# Side-chain swaps in a minibinder against AAEL008546-PA

The starting design is a helical minibinder of 77 residues, modelled against the insect protein AAEL008546-PA, whose sequence here may represent a single domain.

Target sequence: MRIFSTPKAGSLTEYRGKKANIQVYQEMLELCTVIHDEGQPVSKKEPELRVILFGELFNIYTHINDKLVGLMLRARKHELIQFEGEMLFQRRDDHVPVFLLKPLSQIREILVGKQTEIRRSLSPNPQPTGVL

Starting binder: NNNSEELRRKAKEILKEMLKLANEIDISKEPEALQKKFEETLAYYKKEYPAFVALFRLLDELYKEVVARKEAERAAQ

Folding the sequences together gives this model.
């Protein structure tokens, strides 16, 4: 038998985890929007596919670089962006290209769709789940 | 520092220049001189900024794609 008994915390913990995931998808959309808006088209024939160097992207993000790189790794895992390397460091990797792999409109549909799925699973009033 | 910022600005300048040249090749009816210019310019930058390896891999791949498009256009005429 489990020795923990936090019925509201268990339900609230799940609710907060889902809210955090929704926020991460929003942050990925914001990242892709910045790459689209501040990057350059790779060709005039495909103007929605963009490229920006990591050093420029880091300068646009005035916050801590740990948050930026972690978010970039998540966006790459979702096949939204591409860049070389397991990790990126300011200055060392300033020249590394970051490639937007899809039109921003398609990226928005993907990420908003994921947020919508999570929102459909949210309880409007989280209930104690460990009352038993 | 100033040295790191100068390198960052140069990488951005190289990307902008080489993308512009790639687009000029794409729209040209006679791209051969522009292709030679792209190749020579990239070779110059590889010599002068050897640490920009990821940038140069991107530019090499871009150039291959541009050349393939121009070959396909010529074959379709």
């Amino acid at each position: 038998m489990r020795i923990f008994s936090t019925p509201k915390a268990g339900s609230l913990t799940e609710y907060r985890g889902k809210k955090a995931n929704i926020q991460v998808y929003q942050e990925m959309l914001e990242l892709c929007t910045v790459i689209h808006d501040e990057g350059q088209p790779v060709s005039k024939k495909e103007p929605e596919l963009r490229v920006i160097l990591f050093g420029e992207l880091f300068n646009i993000y005035t916050h801590i670089n740990d948050k930026l790189v972690g978010l970039m790794l998540r966006a790459r895992k979702h096949e939204l962006i591409q860049f070389e390397g397991e990790m990126l460091f300011q200055r060392r990797d300033d020249h590394v290209p970051v490639f937007l792999l899809k039109p921003l409109s398609q990226i928005r549909e993907i990420l908003v769709g994921k947020q919508t799925e999570i929102r459909r699973s949210l309880s409007p009033n989280p209930q104690p789940t460990g009352v038993l | 520092n100033n040295n790191s910022e100068e390198l960052r600005r140069k990488a951005k300048e190289i990307l902008k220049e080489m993308l512009k040249l790639a687009n000029e090749i794409d729209i040209s009816k006679e791209p051969e001189a522009l292709q030679k210019k792209f190749e020579e310019t990239l070779a110059y930058y590889k010599k002068e900024y050897p640490a920009f390896v990821a940038l140069f891999r991107l530019l090499d791949e871009l150039y291959k794609e541009v050349v393939a498009r121009k070959e396909a256009e010529r074959a379709a005429q």

The binder's first helix lies across the target's strand residues Val51 and Leu53, reaching Glu56 on one side and the loop from Gln40 to Lys44 on the other. A binder loop meets target His95, and the third helix covers target Val96, Pro97 and Phe99.

All structures and effects on binding are computed predictions, not measurements. Each step alters the incumbent, the best design so far, and its swaps carry forward only if the variant ranks higher.

## Step 1: Position 55

The binder receives phenylalanine in place of Leu55, a third-helix residue that grazes target Leu53, His95 and Pro97. Once this swap is introduced, predicted binding becomes far weaker. No reliable bound arrangement emerges, so crowding by the larger ring is only a possible explanation.

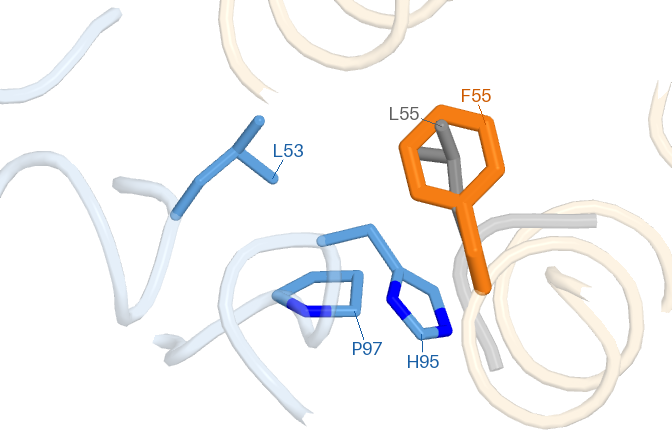
Binder Leu55 (gray) and its phenylalanine replacement (orange) appear beside target Leu53, His95 and Pro97 (blue). These views use one predicted model apiece and draw its polar contacts as dashes; some don't hold up in repeat predictions, and the text doesn't count them.

## Step 2: Positions 19 and 52

Phenylalanine goes in place of first-helix Leu19, which rests on target Gln40, and leucine in place of loop residue Phe52, which rests on target His95. Against the target, the variant is predicted to perform far worse than the incumbent. It cannot be placed with confidence, and this step alone cannot apportion the loss.

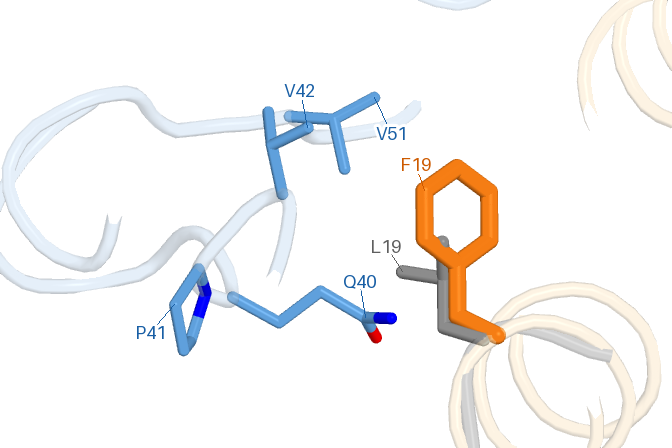
Phenylalanine replaces binder Leu19 near target Gln40, Pro41, Val42 and Val51.

## Step 3: Position 52

Leucine in place of Phe52 is now tried alone, removing the ring that meets target His95. The variant is expected to bind far less avidly than the incumbent. Its placement is again uncertain, suggesting that the starting interface depends on this aromatic contact. This swap could account for the previous loss by itself.

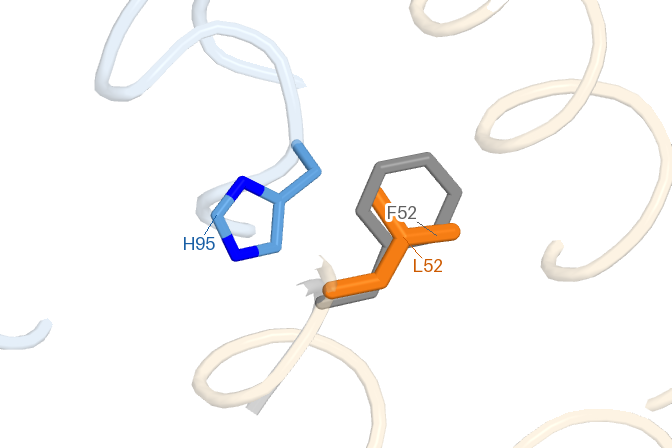
Leucine replaces binder Phe52 beside target His95.

## Step 4: Positions 19 and 54

Threonine goes in place of Leu19, against target Gln40, and tryptophan in place of third-helix Ala54, against target Val96. With both introduced, the design is expected to become a far weaker binder. No dependable complex results. Tryptophan may be too large where alanine approaches the target closely, although shortening binder Leu19 could also contribute.

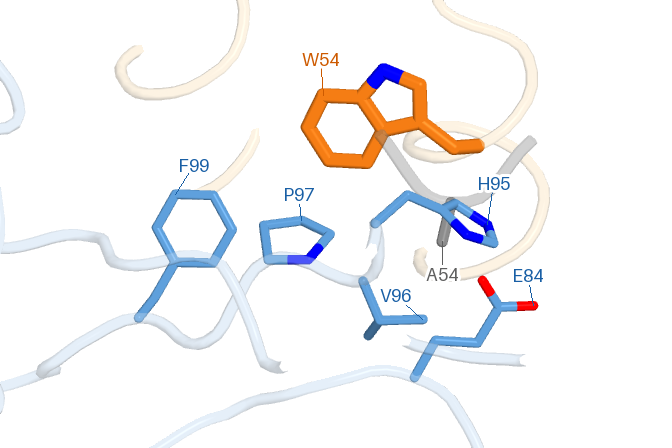
Tryptophan replaces binder Ala54 near target Glu84, His95, Val96, Pro97 and Phe99.

## Step 5: Positions 16 and 27

The first helix takes threonine in place of Lys16, which brushes target Gln40, and glutamate in place of Ile27, which has no lasting target contact. In the prediction, this variant performs better and becomes the incumbent.

Binder Thr16 hydrogen-bonds to target Gln40, and Glu27 forms a salt bridge with target Lys44. Binder Val53 also gains a backbone hydrogen bond to target His95. Both swaps give polar loop residues a complementary partner, which plausibly helps, but their contributions are not separated.

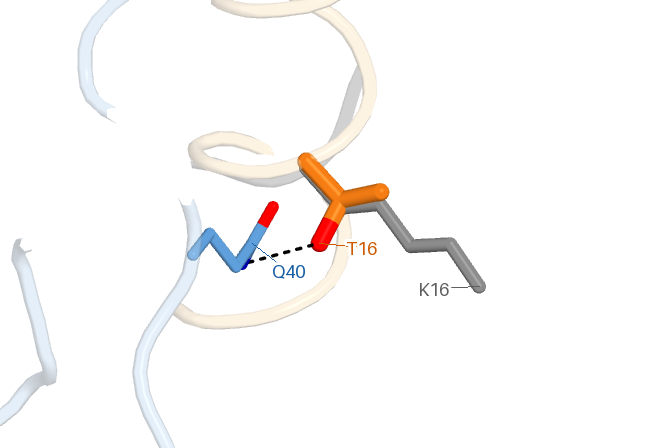
Threonine replaces binder Lys16 beside target Gln40.

## Step 6: Position 58

The third helix takes phenylalanine in place of Leu58, which lies against target Pro97 and Phe99. The variant is predicted to bind more avidly than the incumbent, and it is carried forward. Phe58 keeps the same partners, while binder Leu19 gains contact with target Val42. A broad aromatic face probably suits the proline and phenylalanine rings better than a branched chain does.

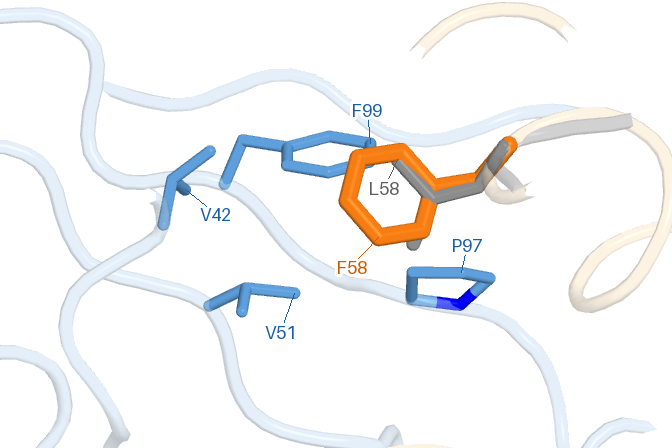
Phenylalanine replaces binder Leu58 near target Val42, Val51, Pro97 and Phe99.

## Step 7: Positions 8 and 53

Histidine goes in place of first-helix Arg8, which lies on target Gly55 and forms a salt bridge with Asp94. Serine goes in place of third-helix Val53, whose backbone bonds to target His95. Once both are introduced, predicted binding weakens.

His8 touches target Gly55 and Glu56 without the salt bridge, and Ser53 only skims target His95. Losing either polar link could explain the decline.

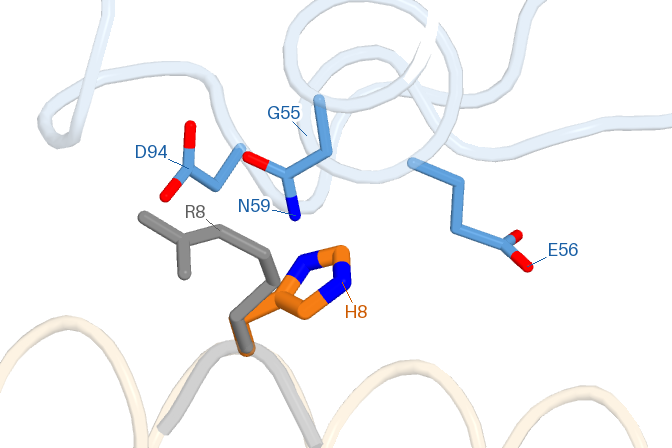
Histidine replaces binder Arg8 near target Gly55, Glu56, Asn59 and Asp94.

## Step 8: Position 55

Arginine goes in place of Leu55, at the edge of target Leu53, His95 and Pro97. The variant's computed performance is far worse than the incumbent's. There is no trustworthy bound structure to inspect. Since phenylalanine also fares badly here, space may be limited, and burying a charge would add a further cost.

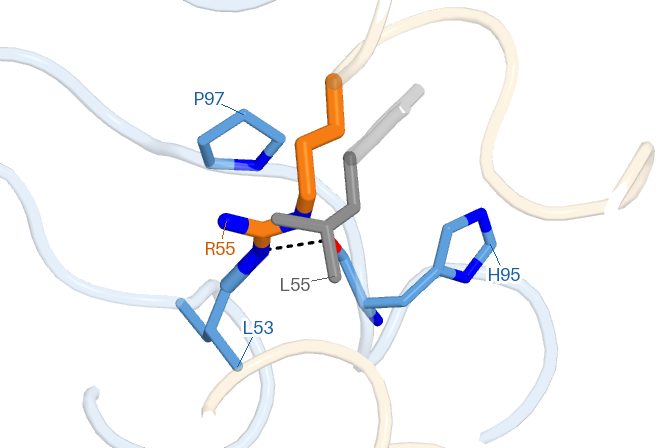
Arginine replaces binder Leu55 near target Leu53, His95 and Pro97.

## Step 9: Positions 5 and 15

The first helix takes tryptophan in place of Glu5, which has no regular target partner, and phenylalanine in place of Leu15, which covers target Val51 and Leu53. This variant is expected to bind less avidly than the incumbent.

Trp5 finds no partner and Phe15 keeps leucine's contacts, but binder Leu19 loses target Gln40. The larger ring at position 15 may disturb neighbouring packing, though its effect is not isolated.

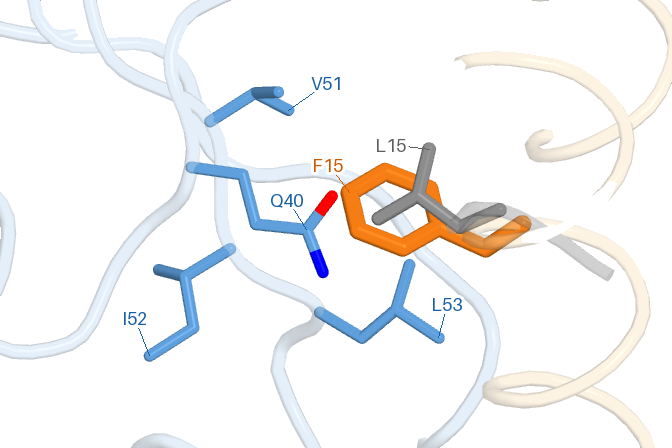
Phenylalanine replaces binder Leu15 near target Gln40, Val51, Ile52 and Leu53.

## Step 10: Positions 26 and 52

Asparagine goes in place of first-helix Asp26, which touches target Lys45, and leucine in place of Phe52, against target His95. With these swaps, predicted binding becomes neither tighter nor weaker, so the incumbent stays.

Leu52 still meets target His95, which gains contact with binder Ala54 and loses Ala11. Target Lys45 loses both binder position 26 and its salt bridge with binder Glu73. The contrast with step 3 suggests that the swaps retained since then make the ring less essential, although Asn26 may play a part.

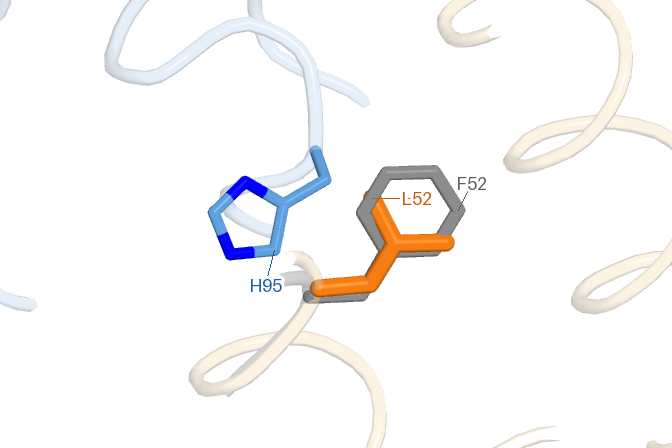
Leucine stands in place of binder Phe52 next to target His95.

## Step 11: Positions 8 and 54

Tyrosine goes in place of Arg8, the salt-bridge partner of target Asp94. Leucine goes in place of Ala54, which touches target Val96 and bonds through its backbone to target His95. Against the target, the variant is expected to perform far worse than the incumbent.

Tyr8 contacts target Gly55, Glu56 and Asp94 but supplies no positive charge. Leu54 keeps alanine's contacts and adds target Glu84, while binder Asp26 leaves target Lys45. Lost charge pairing, added bulk beside an acidic residue, or both may be responsible.

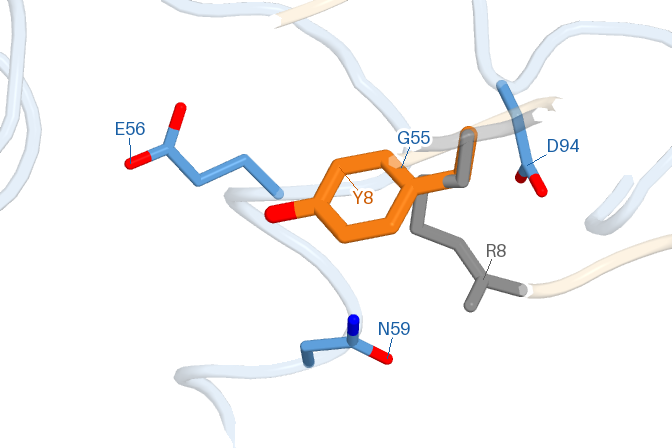
Tyrosine replaces binder Arg8 near target Gly55, Glu56, Asn59 and Asp94.

## Step 12: Positions 19 and 55

Valine goes in place of Leu19, which rests on target Gln40 and Val42, and serine in place of Leu55, lightly touching target Leu53, His95 and Pro97. The variant is predicted to bind less avidly than the incumbent.

Both smaller side chains make only glancing contact. Binder Leu15 loses target Leu53, and binder Val53 and Ala54 lose their backbone bonds to target His95. New contacts from binder Ala54 to target Pro97 and binder Arg69 to target Lys45 apparently cannot compensate. One or both leucines may help seat the helices.

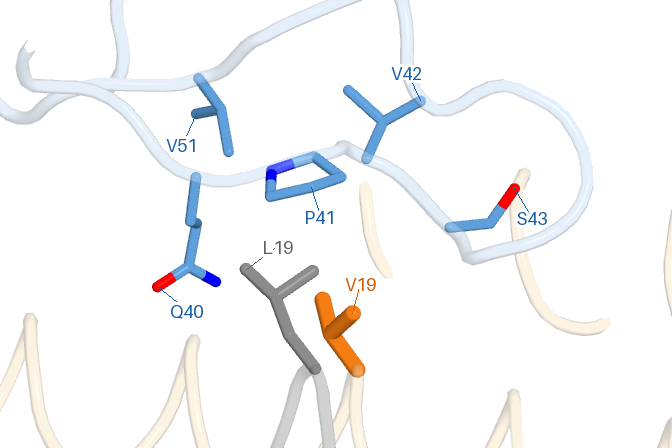
Valine replaces binder Leu19 near target Gln40, Pro41, Val42, Ser43 and Val51.

## Step 13: Position 5

Histidine goes in place of Glu5, which makes no sustained contact with the target. Once it is introduced, modelled binding is essentially unchanged, and the swap is not kept. His5 likewise has no steady partner, which probably explains the tolerance. Binder Asp26 loses contact with target Lys45 at no evident cost.

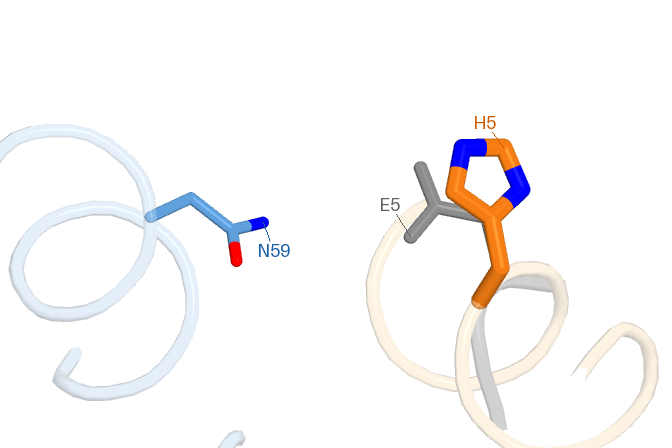
Histidine replaces binder Glu5, with target Asn59 also drawn.

## Step 14: Positions 27 and 52

Isoleucine returns in place of Glu27, the salt-bridge partner of target Lys44, and also goes in place of Phe52, against target His95. The variant is predicted to perform far worse than the incumbent. Its position on the target is unresolved. As steps 3 and 10 suggest, losing the ring may be tolerable only with enough support elsewhere, though isoleucine's shape could also matter.

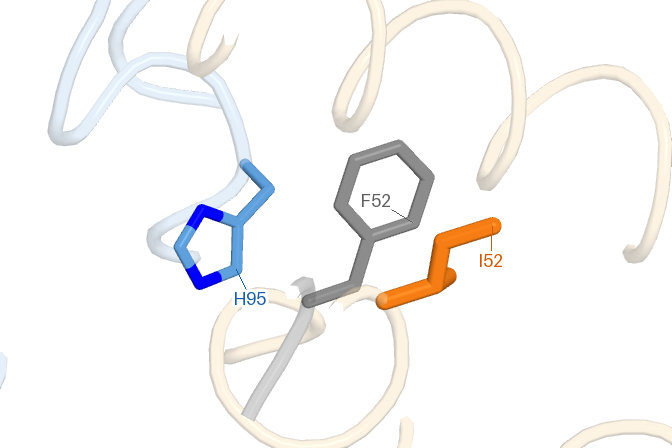
Isoleucine replaces binder Phe52 beside target His95, with the variant laid onto the earlier design's pose.

## Step 15: Positions 8 and 53

Histidine again goes in place of Arg8, which pairs with target Asp94, now with threonine in place of Val53, backbone-bonded to target His95. This variant is expected to bind less avidly than the incumbent.

Thr53 preserves the backbone bond, but His8 touches target Gly55 and Glu56 without a salt bridge, and binder Asp26 leaves target Lys45. Every variant lacking Arg8 declines, which points to its long, charged side chain, although it is never swapped alone.

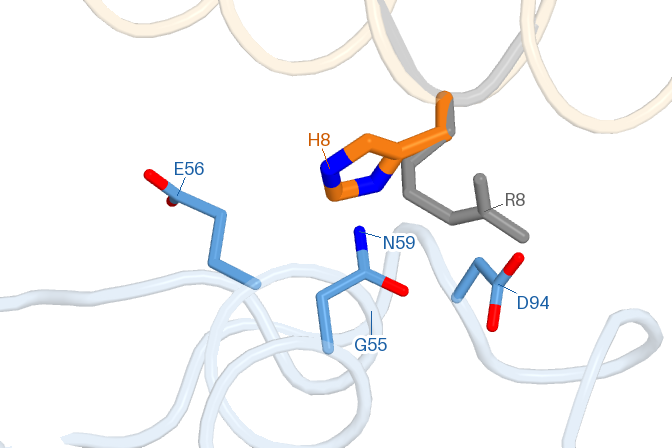
Histidine stands in place of binder Arg8 among target Gly55, Glu56, Asn59 and Asp94.

## Step 16: Position 12

The first helix takes isoleucine in place of Lys12, which lies against target Glu56 and forms a salt bridge with it. With this swap, the design becomes a weaker binder in the prediction. Ile12 still touches the glutamate, so the loss most likely reflects the missing positive charge.

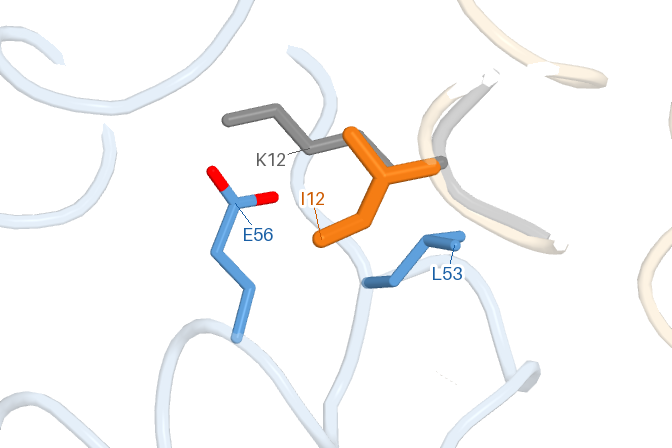
Isoleucine replaces binder Lys12 near target Leu53 and Glu56.

## Step 17: Positions 23 and 51

Leucine goes in place of first-helix Asn23, which touches target Lys44 and hydrogen-bonds to its backbone. Glutamine goes in place of loop residue Ala51, whose own backbone bonds to target His95. Against the target, the variant is predicted to perform far better, and it becomes the incumbent.

Leu23 settles on target Ser43, and Gln51 keeps the backbone bond. Binder Arg8 gains a salt bridge with target Glu56, and binder Glu27 now also packs against target Lys44. Binder Leu19 releases target Val42, while binder Asp26 and Glu73 release target Lys45. Leucine favors helices more than asparagine does and may seat the first helix better, but neither swap can be credited alone.

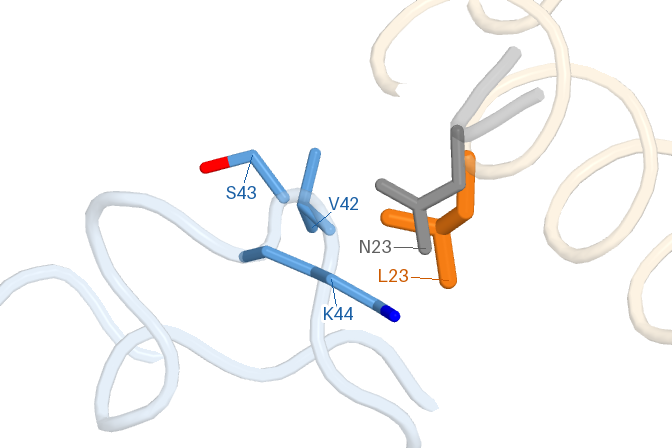
Leucine replaces binder Asn23 near target Val42, Ser43 and Lys44.

## Step 18: Positions 15 and 57

Tryptophan goes in place of Leu15, over target Val51 and Leu53, and asparagine in place of third-helix Arg57, salt-bridged to target Glu84. The variant is predicted to bind less avidly than the incumbent.

Trp15 keeps the strand contacts and hydrogen-bonds to target Gln40, which loses binder Thr16. Asn57 offers target Glu84 only a hydrogen bond. Binder Leu19, Ala54 and Phe58 gain contact with target Val42, Glu84 and Val51, respectively, but the lost salt bridge or Thr16 contact may outweigh this packing.

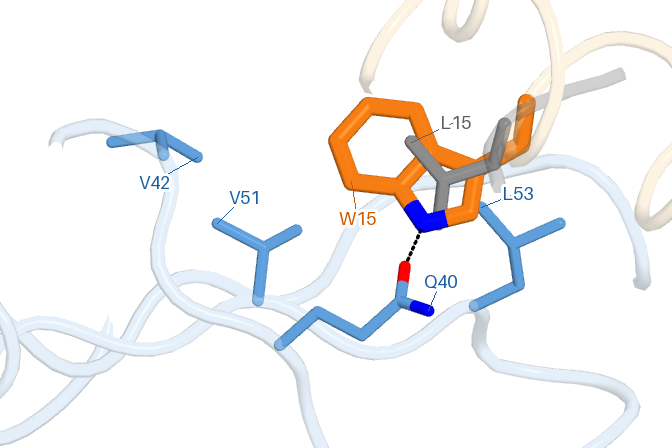
Tryptophan replaces binder Leu15 near target Gln40, Val42, Val51 and Leu53.

## What the target wants from a binder

The best design comes from step 17 and is predicted to bind far better than the start. It carries Thr16, Leu23, Glu27, Gln51 and Phe58.

Final binder: NNNSEELRRKAKEILTEMLKLALEIDESKEPEALQKKFEETLAYYKKEYPQFVALFRFLDELYKEVVARKEAERAAQ

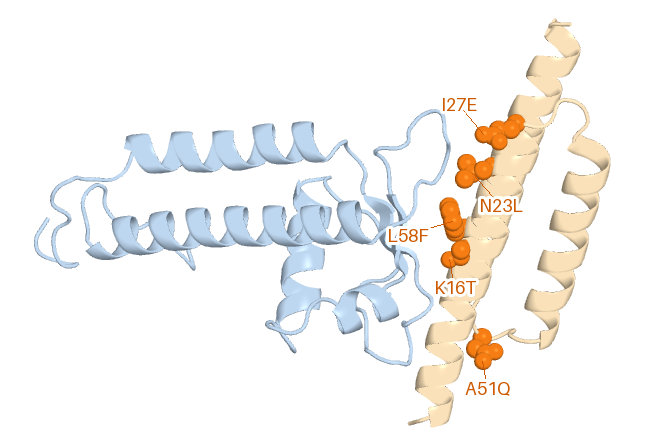
The final complex shows the target in pale blue and the binder in pale orange, with side chains that differ from the start as orange spheres.

The predictions favor a hydrophobic center of well-matched sizes: binder Leu15 on target Val51 and Leu53, aromatic Phe58 on target Pro97 and Phe99, and small Ala54 against target Val96. Target His95 is held by backbone hydrogen bonds from binder positions 51, 53 and 54, with Leu55 and preferably Phe52 alongside.

Around this center, they favor complementary charges: binder Arg8 and Lys12 toward target Glu56, Arg57 toward target Glu84, and Glu27 toward target Lys44. The target loop from Gln40 to Ser43 suits the binder's hydrogen-bonding Thr16 and nonpolar Leu19 and Leu23, the last tested only with Gln51. The predictions disfavor removing the salt bridges, adding bulk at binder positions 15 or 54, and replacing binder Leu55, however light its contacts appear.